# Minibinder mutations against Beta-Ig-H3/fasciclin

The target is Beta-Ig-H3/fasciclin from Actinomycetes.

Target sequence: MRRYAEQVPTGAGSVEGMALDPVAVAASNNPILTTLTAAVSGKLNPKVDLVDTLNGGEFTVFAPVDEAFAKIDPATIETLKTDDALLSKILTYHVVPGQITPDMIAGTHATVQGGSVTVSGSGDALKVDDANVICGGVKTKNATVYLIDSVLMPK

Starting binder sequence: DSHLSREEKIRAARQALALYKLFRQLARQQRDLIRRKGPGSPGAEEDEQFLQFLKRMARYNRRRYRRLQRLLQ

Here is the predicted structure of the unmutated complex.
């Protein structure tokens, strides 16, 4: 059922290991979240560093995996390296204040960016807008993470 | 806010401070974007509306933080 848990059964990047760390640290230890980690930590765009903010509050995070970022037009990725307002807008669209468990995640949620995302489906077939949830309800010290297969774009 | 436990107030204050700092940063980035694009650019009204949203959210969270700090004294 939890393919990620089978791929990373032990260590800091495992489901159990992620629960011990604040969300940005947990993401940095996750082997399929390397692009997201770079994007939130100032490595993609030096003007955009959300690490302290994301670790300091309670959030639900829709975390695009590396394969999700691979679907984005390379020209758009290049733009994000310099357009800090756009990168921040996109990243904060993936963040909802408060921790929302899988049994409560269905429905419409206002994001930090201000727009809403809609979670549909149930169980192993959850979607956030058009993105499929690969692994949901992953606990970190301060946040609940839903791994998704496409990057969410503000409307 | 007043009926929250002490622990809940501390957690809520941390959240409000984090969101204040985030919205303050986002507002600065949006203001700089508006300046770079110049007046009359495509989407200028929407850009200004978004800036005002970010400023409102920063102010709301700052006020909540201050209120929670007073209740914790």
């Amino acid at each position: 059922m939890r393919r990620y848990a089978e791929q990373v059964p032990t260590g800091a990047g495992s489901v159990e290991g992620m629960a011990l760390d604040p969300v940005a640290v947990a993401a940095s230890n996750n082997p399929i979240l390397t692009t997201l980690t770079a994007a939130v930590s100032g490595k993609l765009n030096p003007k955009v560093d959300l690490v302290d903010t994301l670790n300091g509050g309670e959030f639900t995070v829709f975390a695009p995996v590396d394969e999700a970022f691979a679907k984005i037009d390379p020209a758009t990725i290049e733009t994000l390296k310099t357009d800090d307002a756009l990168l921040s807008k996109i990243l904060t669209y993936h963040v909802v204040p408060g921790q929302i468990t899988p049994d409560m995640i269905a429905g419409t949620h206002a994001t930090v960016q201000g727009g809403s995302v809609t979670v549909s489906g149930s169980g192993d077939a959850l979607k956030v807008d058009d993105a499929n949830v690969i692994c949901g309800g992953v606990k970190t010290k301060n946040a609940t993470v839903y791994l998704i297969d496409s990057v969410l774009m503000p409307k | 806010d007043s009926h929250l436990s002490r622990e809940e107030k501390i957690r809520a204050a941390r959240q409000a401070l984090a969101l204040y700092k985030l919205f303050r940063q986002l507002a600065r980035q949006q203001r700089d974007l508006i300046r770079r694009k110049g007046p009359g650019s495509p989407g200028a009204e929407e850009d200004e509306q978004f800036l005002q949203f970010l400023k409102r959210m920063a102010r709301y969270n700052r006020r909540r933080y201050r209120r929670l700090q007073r209740l914790l004294q």

All structures and effects on binding here come from a structure prediction model, so they are presumably sensible estimates but have not been measured.

## Design 1: L26->Y

What happens when L26, on the binder's first helix, becomes tyrosine?

Prediction: L26->Y brings a large predicted loss. In the parent, here the starting binder, leucine rests against target T92, whereas the tyrosine variant cannot be placed reliably on the target. The ring may be too bulky for this site.

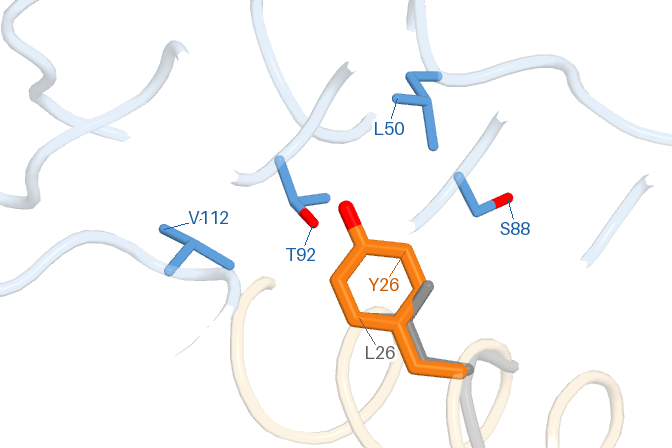
L26->Y laid onto the parent's pose, with the old side chain gray, the new one orange and target L50, S88, T92 and V112 blue. Only one of the repeated predictions is pictured each time, with dashes for its possible hydrogen bonds; the description keeps to bonds found in a majority of the models.

## Design 2: Q15->F

How does phenylalanine compare with Q15 on the binder's first helix?

Prediction: Q15->F is predicted to bind far worse. Glutamine lies against target E58 and hydrogen bonds to its backbone, while the variant has no dependable binding position. Phenylalanine's side chain cannot form that bond, which may explain the loss.

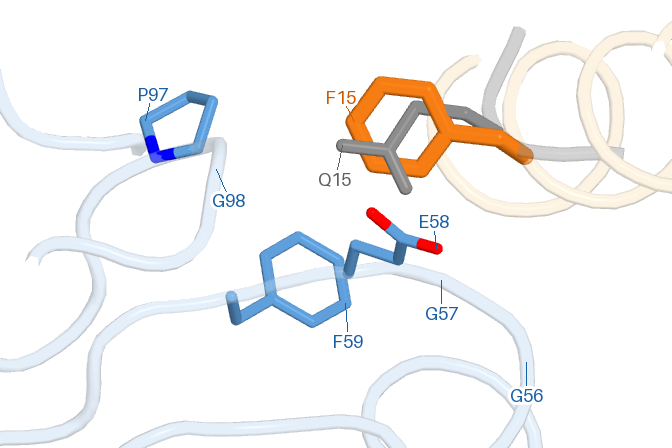
Q15->F beside target G57, E58, F59 and P97.

## Design 3: R11->Y

What if R11, early in the binder's first helix, becomes tyrosine?

Prediction: Computed binding goes down sharply with R11->Y. Arginine forms a salt bridge with target E58. Tyrosine still touches that glutamate but has no positive charge, suggesting that the charge pairing matters more than contact alone.

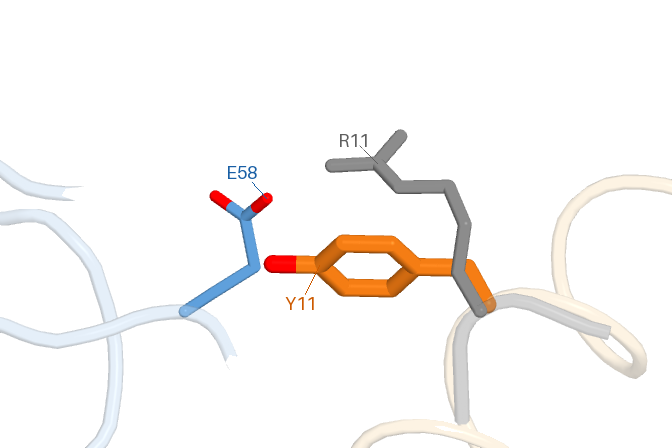
R11->Y beside target E58.

## Design 4: L26->F

How does phenylalanine fare at binder position 26?

Prediction: L26->F is predicted to be strongly deleterious. Leucine's contact with target T92 gives way to an uncertain placement of the binder. Phenylalanine lacks tyrosine's hydroxyl, so the large, flat ring they share is the likelier obstacle.

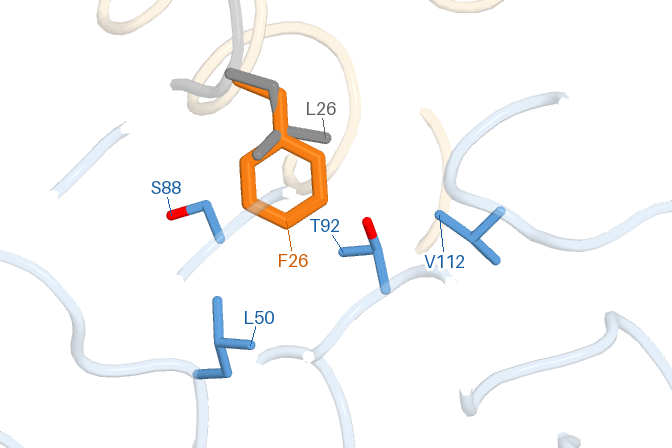
L26->F among target L50, S88, T92 and V112.

## Design 5: L26->Q

What does a flexible, polar glutamine do in place of binder L26?

Prediction: With L26->Q, predicted binding is much weaker. The parent's leucine meets target T92, but the variant yields no trustworthy arrangement. Together with the aromatic mutations, this suggests that the site needs both nonpolar character and moderate size.

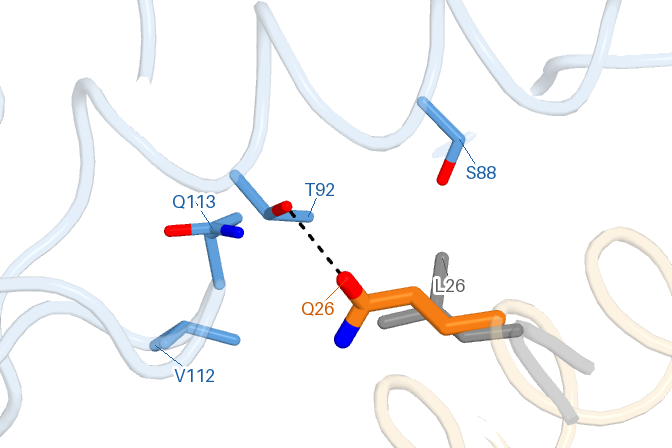
L26->Q near target S88, T92, V112 and Q113.

## Design 6: Q15->W

What follows when binder Q15 becomes tryptophan?

Prediction: Q15->W gives a large predicted loss. The binder's position becomes uncertain, leaving no clear counterpart to glutamine's bond with the target E58 backbone. Tryptophan can donate a hydrogen bond, but its rigid rings probably cannot present the donor as a slender amide does.

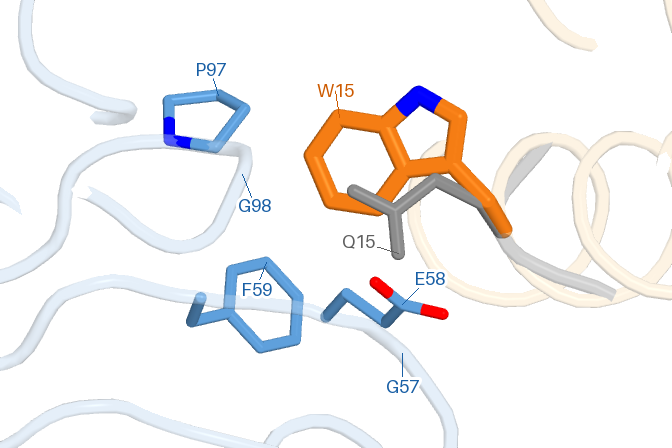
Q15->W laid onto the parent's pose, near target G57, E58, F59 and P97.

## Design 7: F53->T

On the binder's second helix, what is the effect of exchanging F53 for threonine?

Prediction: F53->T is predicted to bind much worse. Phenylalanine lies across target Q113 and G114, while threonine makes no consistent contact. A broad ring can cover the backbone exposed at a glycine, and threonine is probably too short to reach it.

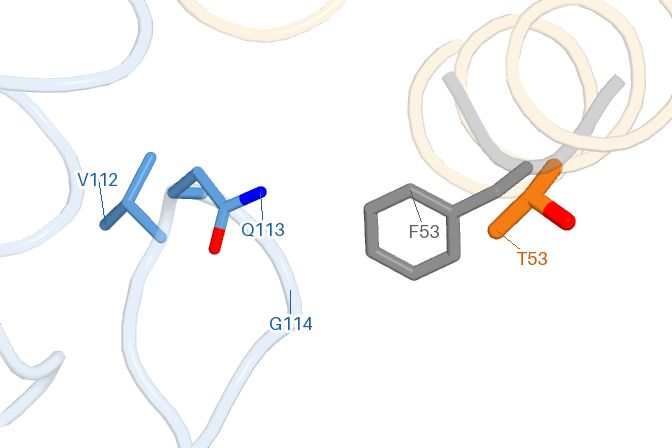
Binder F53->T opposite target V112, Q113 and G114.

## Design 8: Q25->M

What if methionine replaces Q25 on the binder's first helix?

Prediction: Q25->M brings a predicted gain. Glutamine only grazes target K47, D49 and L50, whereas methionine settles against L50, plausibly because a flexible nonpolar chain suits a leucine neighbor. Elsewhere, binder K21 gains contact with target T53 and binder L26 with target S88, while binder F53 loses touch with target Q113. This design becomes the parent.

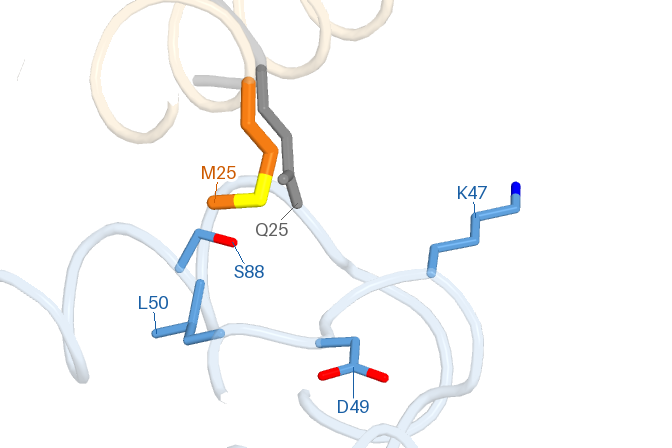
Q25->M near target K47, D49, L50 and S88.

## Design 9: L33->V

How does shortening L33 to valine, late in the binder's first helix, affect the design?

Prediction: Computed binding goes up with L33->V. Leucine sits against target A85, which valine only brushes, and the contact between binder K21 and target T53 disappears. These contacts do not explain the gain. The new parent carries both Q25->M and L33->V.

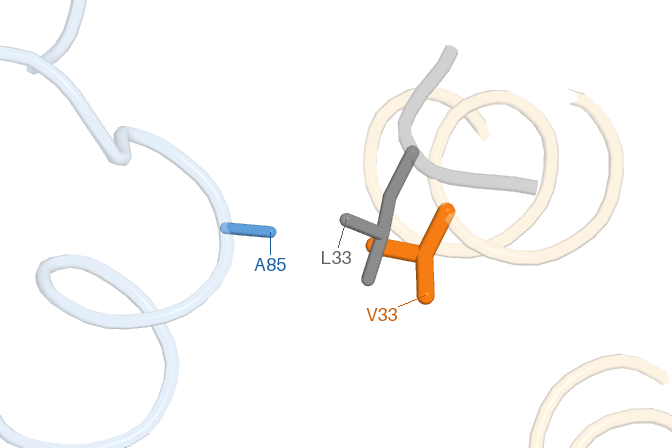
L33->V beside target A85.

## Design 10: Q29->R

What happens when Q29, on the binder's first helix, becomes arginine?

Prediction: Q29->R makes predicted binding far weaker. In the parent, glutamine rests on target D84 and A85 and hydrogen bonds to S88. Arginine instead bonds to the backbone of target K47 and leans on V48.

Binder R36 gains a salt bridge with target D84, but binder A18 and L26 lose their contacts with target F59 and S88, respectively. The new interactions apparently do not make up for those given up.

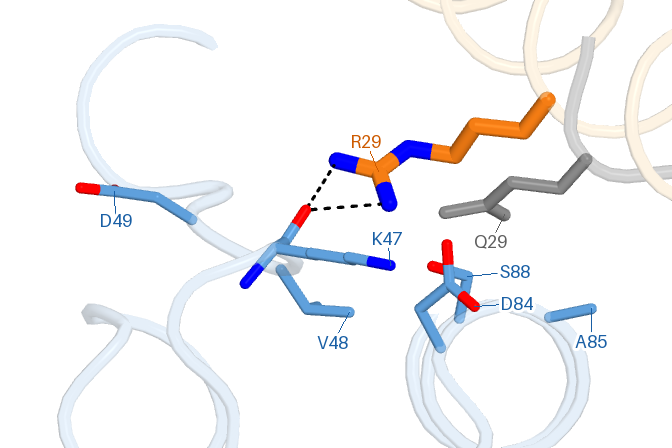
Q29->R among target K47, V48, D84, A85 and S88.

## Design 11: A18->V

What comes of enlarging A18 to valine on the binder's first helix?

Prediction: A18->V is predicted to be beneficial. Alanine touches target F59, while valine also reaches target T53 and G56, so its branched, nonpolar side chain seems to fill the space better. Binder F53 regains target Q113, although binder L19, L22 and M25 lose contact with target P97, F59 and L50, respectively. A18->V joins Q25->M and L33->V in the parent.

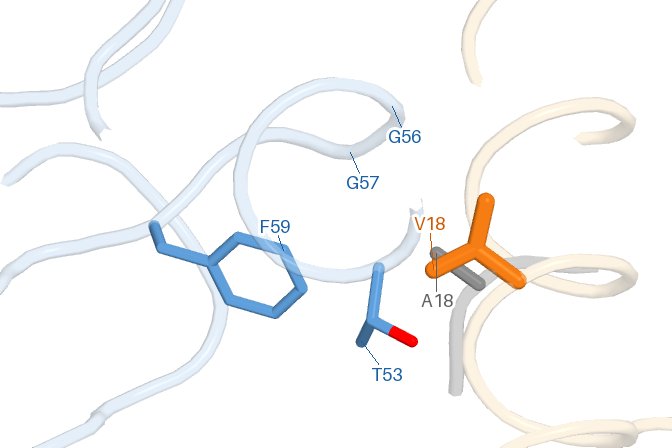
A18->V near target T53, G56, G57 and F59.

## Design 12: Q29->F

How does phenylalanine compare with glutamine at binder position 29?

Prediction: Q29->F produces a large predicted loss. The ring still contacts target D84, A85 and S88, and binder M25 regains target L50, but the hydrogen bond to target S88 is gone. Occupying this site without that bond appears insufficient.

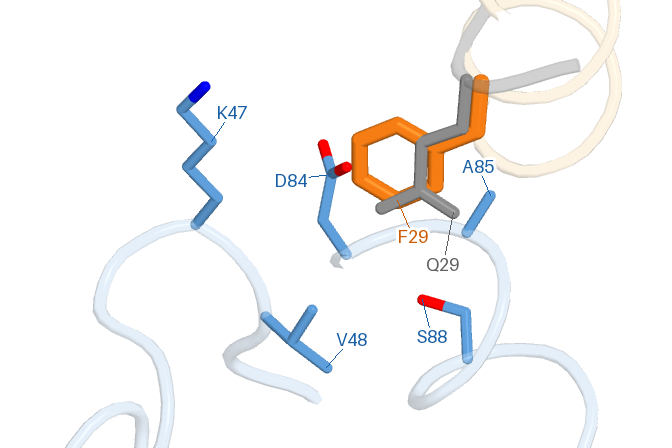
Q29->F beside target D84, A85 and S88.

## Design 13: L19->V

What if L19, on the binder's first helix, is shortened to valine?

Prediction: Computed binding goes down steeply with L19->V. Leucine presses against target F59, whereas valine scarcely reaches it, so side-chain length probably matters here.

Other contacts shift too. Binder Q15 loses target G57, and binder Q29 trades packing against target D84 and A85 for a bond to the K47 backbone. Binder V33 meets target A85, and binder R36 approaches target K47, where the positive charges may repel.

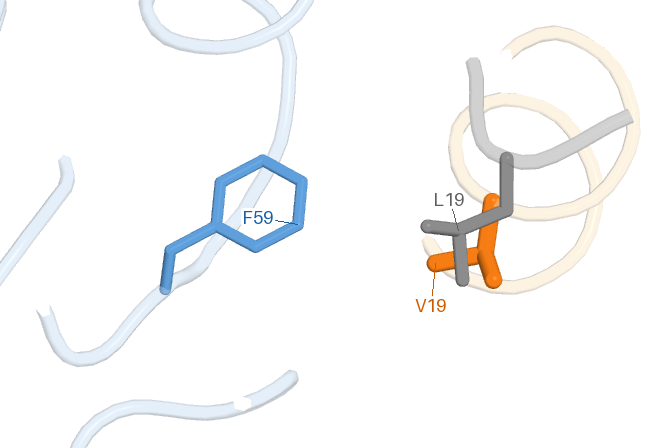
L19->V beside target F59.

## Design 14: Q29->D

What does aspartate do in place of binder Q29?

Prediction: Q29->D is predicted to be highly deleterious. Glutamine's contacts with target D84, A85 and S88 vanish, and aspartate finds no lasting partner. It may be too short to bond with target S88, and target D84 may repel its negative charge. Binder L19 regains target P97, while binder V18 loses target T53 and binder F50 loses target K89.

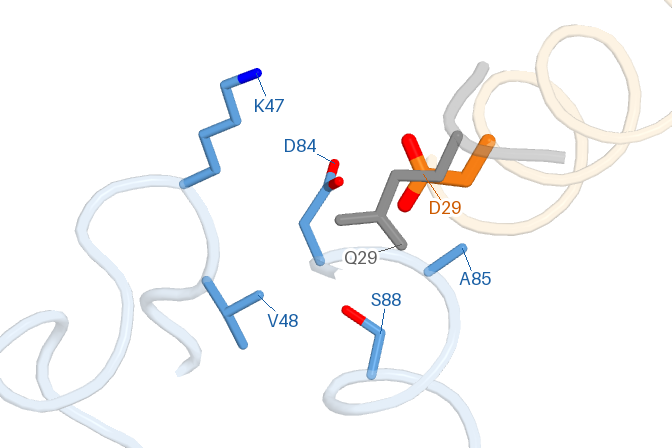
Q29->D near target K47, V48, D84, A85 and S88.

## Design 15: Q15->N

How does the shorter amide of asparagine fare at binder position 15?

Prediction: Q15->N is predicted to be neutral. Asparagine keeps the packing and backbone hydrogen bond with target E58 and also bonds to its side chain, but gives up contact with target G57. Either amide seems able to supply the backbone bond, in contrast to the aromatic replacements. The parent keeps Q15.

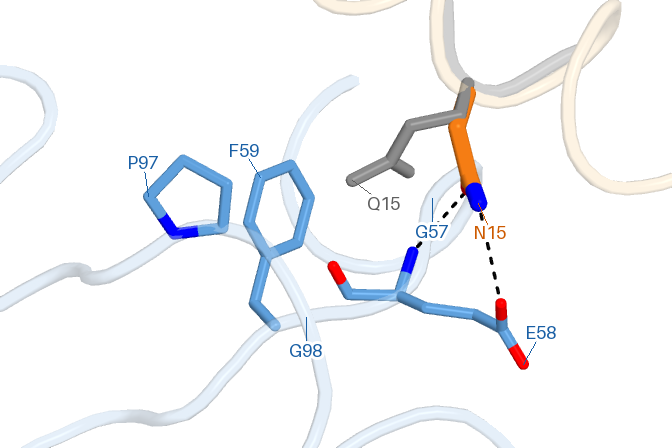
Q15->N beside target G57, E58 and F59.

## Design 16: F50->Y

What changes when F50, on the binder's second helix, becomes tyrosine?

Prediction: F50->Y leaves computed binding about the same. Both rings lie against target K89, and tyrosine adds a hydrogen bond to the backbone of target Q113. That bond may only repay the cost of taking the hydroxyl out of water. The parent keeps F50.

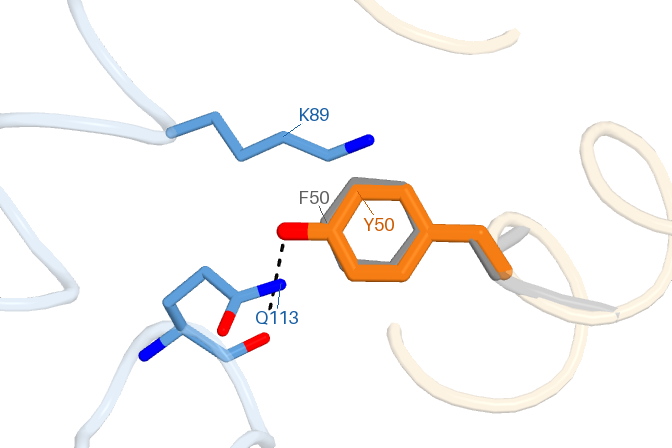
F50->Y near target K89 and Q113.

## The final design: A18->V, Q25->M and L33->V

Design 11 is the best overall. It is predicted to bind far better than the starting binder, and its interface is modelled with confidence.

Final binder sequence: DSHLSREEKIRAARQALVLYKLFRMLARQQRDVIRRKGPGSPGAEEDEQFLQFLKRMARYNRRRYRRLQRLLQ

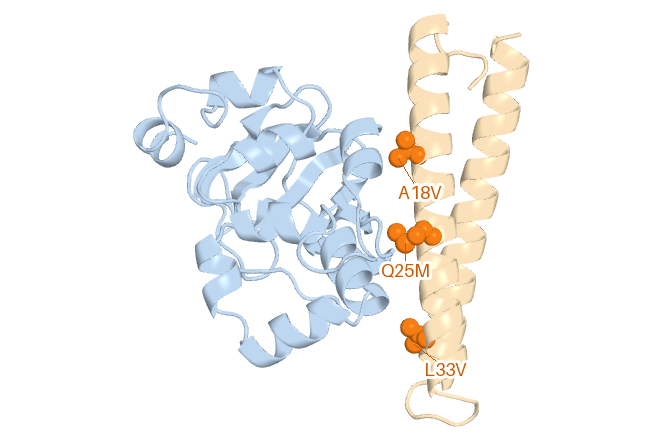
The whole final complex, with the target pale blue, the binder pale orange and the side chains from A18->V, Q25->M and L33->V as orange spheres.

## What this target wants from a binder

The predictions favor a first helix with a nonpolar middle. Binder V18 covers target T53, G56 and F59, binder L19 reaches target F59, and binder L26 meets target T92. Binder L22 and F23 both rest on target V112, though neither is varied here. Methionine is preferred to glutamine at binder position 25 and valine to leucine at 33, even though neither keeps a firm target contact in the final model.

On either side of this patch, the predictions favor specific polar partners: a positive charge at binder position 11 for target E58, an amide at 15 for the E58 backbone, and glutamine at 29 for target S88. On the second helix they favor aromatic rings, with phenylalanine or tyrosine at 50 against target K89 and phenylalanine at 53 over target Q113 and G114.

The binder changes to avoid, each a large predicted loss, are tyrosine at 11, aromatic rings at 15 or 26, glutamine at 26, valine at 19, threonine at 53, and arginine, phenylalanine or aspartate at 29.